User: The target is ribosomal protein S18 acetylase RimI from Actinomycetes: MTIRPRTPADVPALAAILARDHEATGYPYVLPDDPAAWIATPSDLVAFVAADAADEAYDGRPSGHVSVGAAATTDHGAGTVLQDAWSTAHGRPVEDCAVVGRLFVAADRQRRGLGERLLDTAVGWMRDRDLAPCLDVLPIGPAASVVSWYEARGWVVAGEASPVWRRPGWPPLLALVLEAE

The starting minibinder is: MSDEELFDLLFEDFKDNVIKNSGYPPVNDKENVIKLAFSALENFIRQYGKKGVSPEQVTKVFLKVLEEYLKEKF

Structure prediction before any mutation:
Amino acid sequence: MTIRPRTPADVPALAAILARDHEATGYPYVLPDDPAAWIATPSDLVAFVAADAADEAYDGRPSGHVSVGAAATTDHGAGTVLQDAWSTAHGRPVEDCAVVGRLFVAADRQRRGLGERLLDTAVGWMRDRDLAPCLDVLPIGPAASVVSWYEARGWVVAGEASPVWRRPGWPPLLALVLEAE
Amino acid sequence: MSDEELFDLLFEDFKDNVIKNSGYPPVNDKENVIKLAFSALENFIRQYGKKGVSPEQVTKVFLKVLEEYLKEKF
């Protein structure tokens, strides 16, 4: 299993994984009409995939994904609230922060540590560039336990947002930061 | 910066950073797109203010971007 930069050739297989697994995993929270376009967002700084040339069932196609985006352009319907929480928690301008996104692993390849390896690769890429690591989570349904998963890996809740699309009874959207070592 | 130049930048930003970058709300719902647009305007005023563009110019031009996007999409 290798973690490597995403290429355009990877995108169809990743899109198929999202469409195939969405009902079982609940990820993404809303399945986009065009998953391929969503994965290949032009504004991403970098993206990585997990692929195994020896995995016959996947024929070397990727089974996992992570992206890194700019914090300064990430609002998710919350205006500047996520950005302010990230910037304050790190003590850094928002332009020096970056956001982990689109972290997923094919359902039949989960529980093999791929999610953690993908996350570590994205964080390593950010640290090499002096970018402060951020992310956001809507902890609803299948994602309710995801905050604990990040906390076990050193992430800390830095703030809460109430985006314009938040429905009554829903938890807030959470801003998380990875503490400096 | 001219209004035409700003229009092109804001239109690209809106499509790429707000519409395509959304993992949460449905972007095929006109009402939700409008809500997202007004949330995003706050960020655009901040970003383009750092480049010396006035809040008034950003707001004026972005409302034209939103009108054009809604005509194309819906």

Every structure and binding outcome here is computed, not measured.

With glutamate in place of Arg46, does the binder hold onto the target as well as before?

Advisor: No, it is predicted to hold on far less well. Arg46, in the binder's second helix, lies against target Thr80 and forms a salt bridge with Asp84. The variant has no reliable pose, probably because that charge pairing is gone and two acids would face each other.

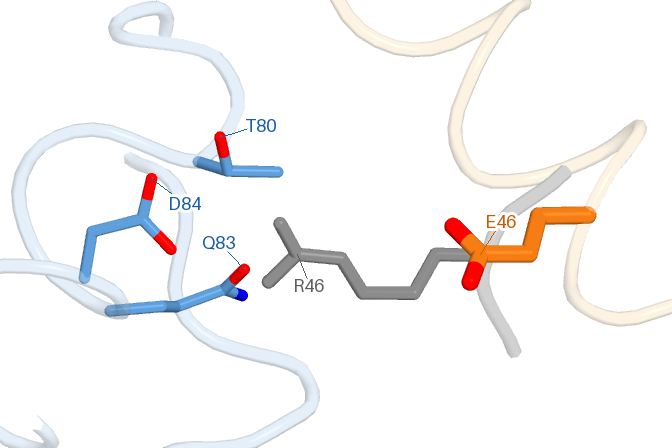
Glutamate (orange) in place of Arg46 (gray), with target Thr80, Gln83 and Asp84 in blue. Each close-up shows one of several predicted models, with close polar atoms joined by dashes; some don't hold up in repeat predictions, and the text doesn't count them.

User: Is weaker binding expected with serine in place of Arg46?

Advisor: Yes, much weaker binding is predicted, again without a dependable pose. Serine is short and neutral, so losing the arginine's reach and charge seems costly even without repulsion.

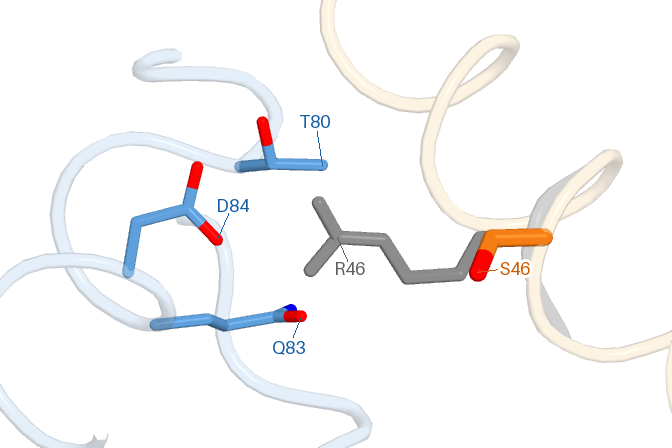
Serine in place of Arg46, overlaid on the earlier pose near target Thr80 and Asp84.

User: Would tyrosine in place of Glu42 outcompete the working design?

Advisor: No, it is predicted to lose. Glu42, also in the second helix, rests on target Thr80 and hydrogen-bonds to it. The variant's placement is uncertain, but a rigid ring may suit this spot less than a flexible chain.

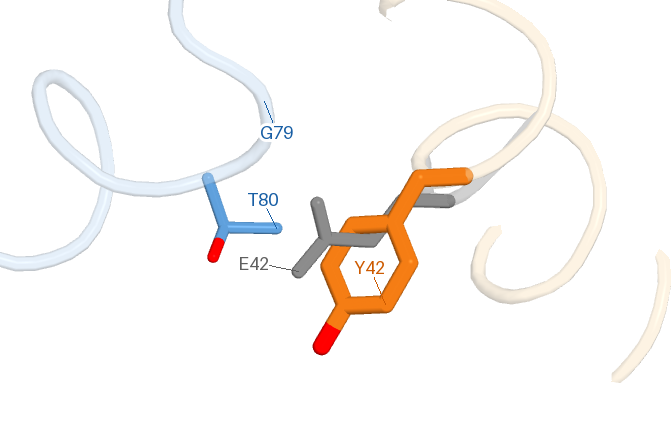
Tyrosine in place of Glu42, near target Gly79 and Thr80.

User: Would tyrosine in place of Leu36 be preferred for engaging the target?

Advisor: No, the working design is predicted to bind far better. From the second helix, Leu36 only grazes target Gly77, Val164 and Trp165. A ring may be awkward there, though no trustworthy pose emerges to show it.

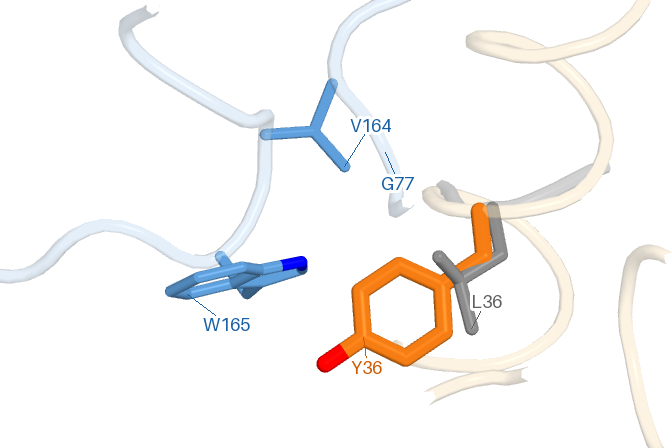
Tyrosine in place of Leu36, overlaid on the earlier pose near target Gly77, Val164 and Trp165.

User: Does histidine in place of Asn28 make the binder less sticky?

Advisor: No, it is predicted to be about equally sticky. Asn28, in the binder's loop, just brushes target Asp33, whereas histidine packs against it and forms a hydrogen bond. Binder Lys20 and Asn21 also gain contacts, yet none of this yields a clear advantage, so Asn28 stays.

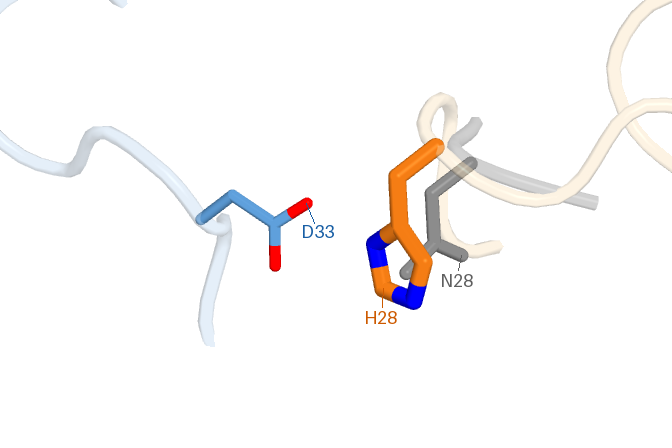
Histidine in place of Asn28, beside target Asp33.

User: Say we put lysine in place of Glu42. Gain, loss, or no real change?

Advisor: No real change is predicted. Lysine still leans on target Thr80 but lacks the hydrogen bond. That suggests neither the bond nor the negative charge is essential, and that a long, flexible chain suffices. Glu42 is kept.

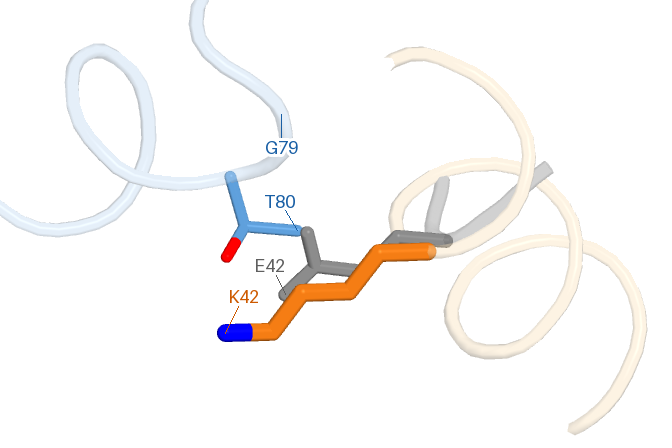
Lysine in place of Glu42, near target Gly79 and Thr80.

User: With arginine in place of Gln47, does the binder hold on as well?

Advisor: Yes, and far better, by prediction. Gln47, in the second helix, scarcely reaches target Ala72 and Thr73. Arginine packs against both and hydrogen-bonds to the Ala72 backbone, while binder Asn43 shifts a hydrogen bond from the backbone of target Gly79 to that of Ala72. The longer side chain probably helps anchor the helix to this target loop. This becomes the working design.

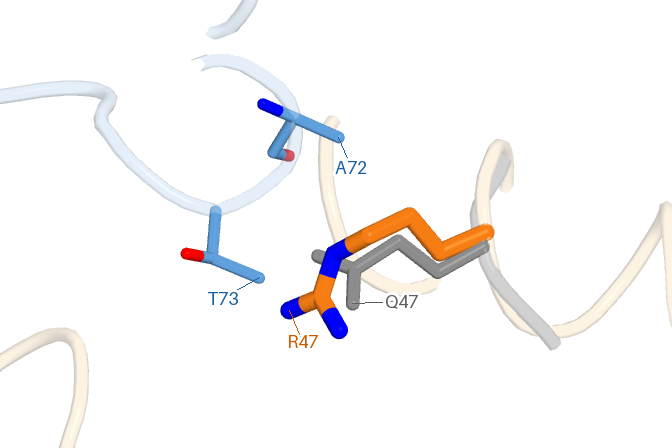
Arginine in place of Gln47, with target Ala72 and Thr73.

User: In the next round, is weaker binding expected with leucine in place of Tyr24?

Advisor: No, comparable binding is expected. Tyr24, in the binder's loop, nestles against target His76, Leu138, Trp165 and Leu173 and hydrogen-bonds to Asp136. Leucine instead touches Tyr29 and Trp165, and binder Ser22 loses its backbone hydrogen bond to target Trp38. The alternative hydrophobic packing may compensate, but Tyr24 stays.

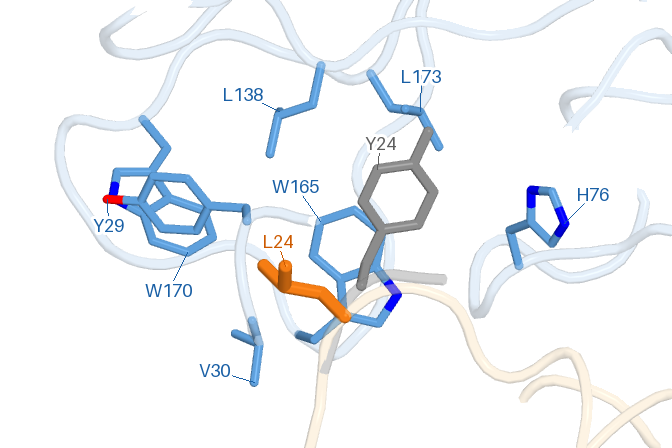
Leucine in place of Tyr24, among target residues including Tyr29, His76, Leu138 and Trp165.

User: Would phenylalanine in place of Lys35 outcompete the working design?

Advisor: No, it is predicted to lose by a wide margin. Both side chains pack against target Val164 from the second helix, so the contacts leave the drop unexplained.

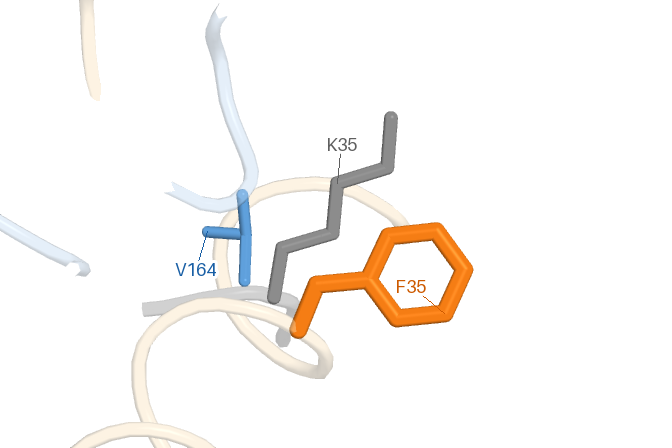
Phenylalanine in place of Lys35, beside target Val164.

User: Would tyrosine in place of Pro25 be preferred?

Advisor: No, the working design is predicted to bind better. Both residues rest on target Trp165, but with tyrosine the binder loses Tyr24's contact with target His76 and the hydrogen bonds from Ser22 to target Trp38 and Ser39 to target Gly77. The large ring may nudge the binder's loop out of position.

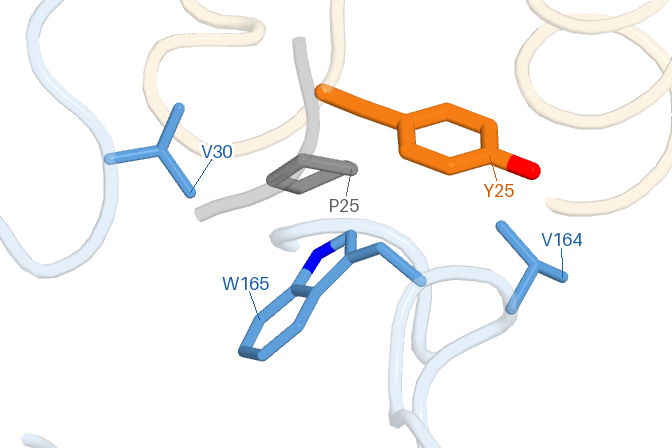
Tyrosine in place of Pro25, near target Val30, Val164 and Trp165.

User: Does phenylalanine in place of Arg46 make the binder less sticky?

Advisor: Yes, far less sticky in the prediction, with no reliable pose. In the working design, Arg46 packs and hydrogen-bonds with target Thr80 and pairs with Asp84. Phenylalanine offers bulk but neither polar interaction, which again points to the charged tip.

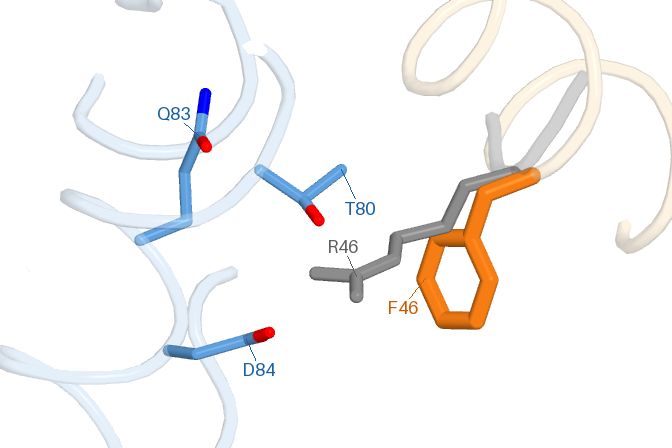
Phenylalanine in place of Arg46, overlaid on the earlier pose near target Thr80 and Asp84.

User: Say we put threonine in place of Arg47. Gain, loss, or no real change?

Advisor: A large predicted loss. Threonine hardly reaches target Ala72, giving up arginine's hydrogen bond there and its packing on Thr73. Binder Asn43 also loses its bond to Ala72, and Tyr24 its contact with target Leu138. As with glutamine, the side chain seems too short.

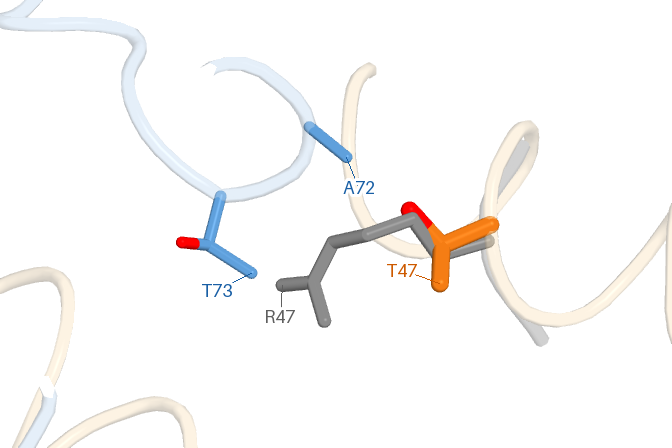
Threonine in place of Arg47, with target Ala72 and Thr73.

User: With Arg47 now present, does tyrosine in place of Leu36 hold on as well as the working design?

Advisor: No, it is predicted to hold on less well. This time tyrosine packs against the target's Gly77, Val164 and Trp165, which leucine merely skims, and hydrogen-bonds to Trp165. Binder Arg46, however, loses its hydrogen bond to target Thr80. Fitting the ring may disturb how the helix sits.

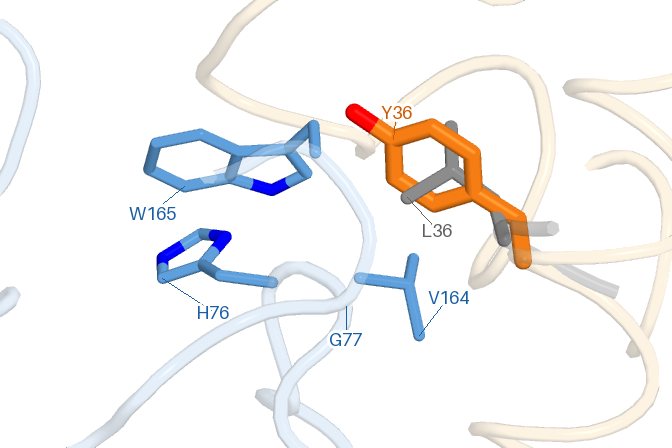
Tyrosine in place of Leu36, with target Gly77, Val164 and Trp165.

User: Is weaker binding expected with histidine in place of Leu36?

Advisor: Yes, weaker binding is predicted. Histidine adds packing on target Trp165, but binder Arg47 and Ser22 lose their hydrogen bonds to target Ala72 and Trp38, and Tyr24 slips off target His76. Both rings tried here appear to gain local contact at a cost elsewhere.

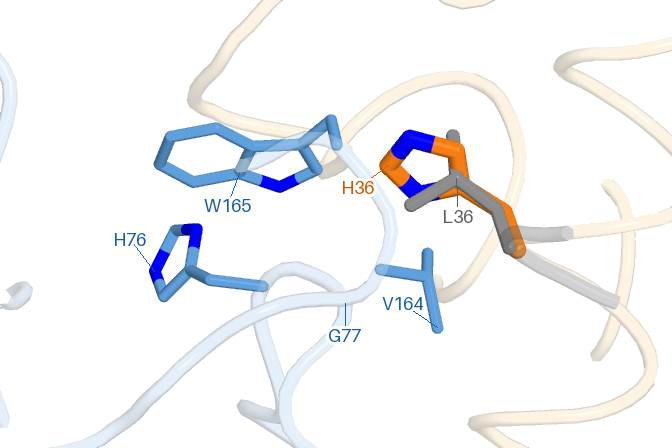
Histidine in place of Leu36, near target His76, Gly77, Val164 and Trp165.

User: Would valine in place of Pro25 outcompete the working design?

Advisor: Yes, the prediction is that it would. Valine rests on target Trp165 just as proline does, so the contacts don't account for the gain. It may offer a compact hydrophobic surface with more backbone freedom than proline and less bulk than tyrosine. This mutation joins Arg47 in the working design.

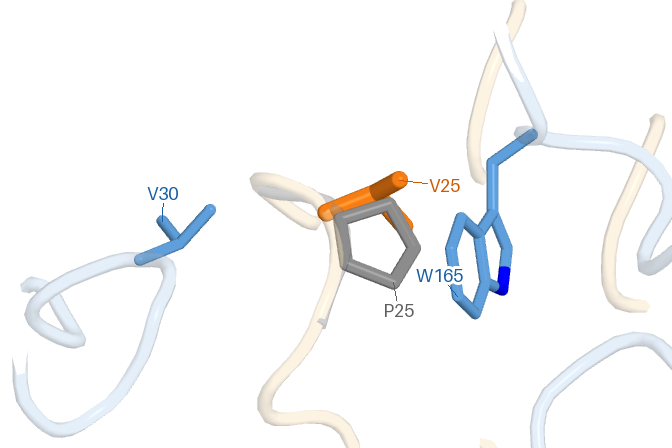
Valine in place of Pro25, with target Val30 and Trp165.

User: Would glutamine in place of Tyr24 be preferred?

Advisor: No, the working design is predicted to bind far better. Glutamine gives up tyrosine's hydrophobic cluster and its bond to target Asp136, instead touching Pro28 and Tyr29 and bonding to the Tyr29 backbone. Binder Lys20 and Gly23 gain hydrogen bonds, while Asn21 and Ser22 lose theirs. A polar amide probably replaces hydrophobic packing poorly.

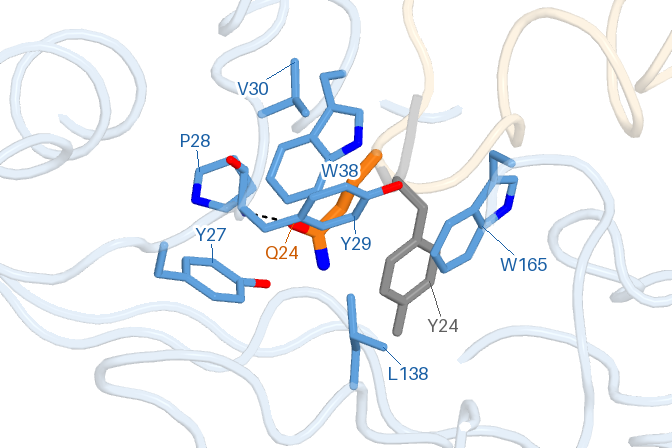
Glutamine in place of Tyr24, among target residues including Pro28, Tyr29, Leu138 and Trp165.

User: Does isoleucine in place of Tyr24 make the binder less sticky?

Advisor: Yes, it is predicted to be much less sticky. Like leucine, it trades tyrosine's contacts for packing on target Tyr29 and Trp165, and binder Ser22 loses its hydrogen bond. Binder Arg47 also stops packing on target Ala72. Branching near the backbone may be the trouble, but leucine was tried beside Pro25 and isoleucine beside Val25, so the cause is uncertain.

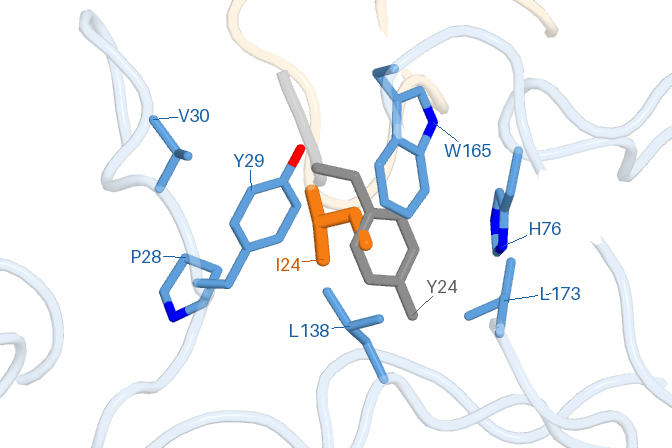
Isoleucine in place of Tyr24, among target residues including Tyr29, His76, Leu138 and Trp165.

User: Which design is best overall?

Advisor: The one with arginine in place of Gln47 and valine in place of Pro25. It has a confidently modelled interface and is predicted to bind far better than the start: MSDEELFDLLFEDFKDNVIKNSGYVPVNDKENVIKLAFSALENFIRRYGKKGVSPEQVTKVFLKVLEEYLKEKF

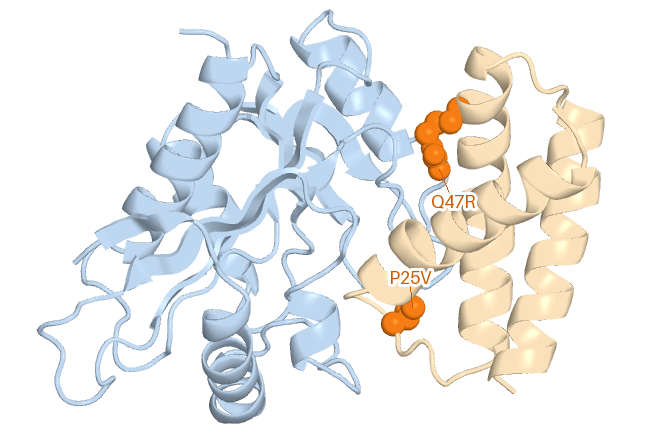
The final complex, with the target pale blue, the binder pale orange and the changed side chains as orange spheres.

User: What does this target want from a binder?

Advisor: The predictions favor two arginines on the binder's second helix: Arg46 to pair with target Asp84, and Arg47 to reach the Ala72 backbone and Thr73. Binder Ser39 and Asn43 add hydrogen bonds nearby and Lys50 pairs with target Glu95, though these were never varied. Position 42 seems to need a flexible chain against target Thr80, with either charge.

In the binder's loop, they favor tyrosine at 24, packed by target Leu138, Trp165 and Leu173 and bonded to Asp136, with compact valine at 25 against Trp165. Leucine at 24 and histidine at 28 look tolerated, at least with Pro25.

They disfavor replacing either arginine, glutamine or isoleucine at 24, and the aromatic rings tried at 25, 35, 36 and 42. An added local contact is no guarantee of better predicted binding, especially when others loosen.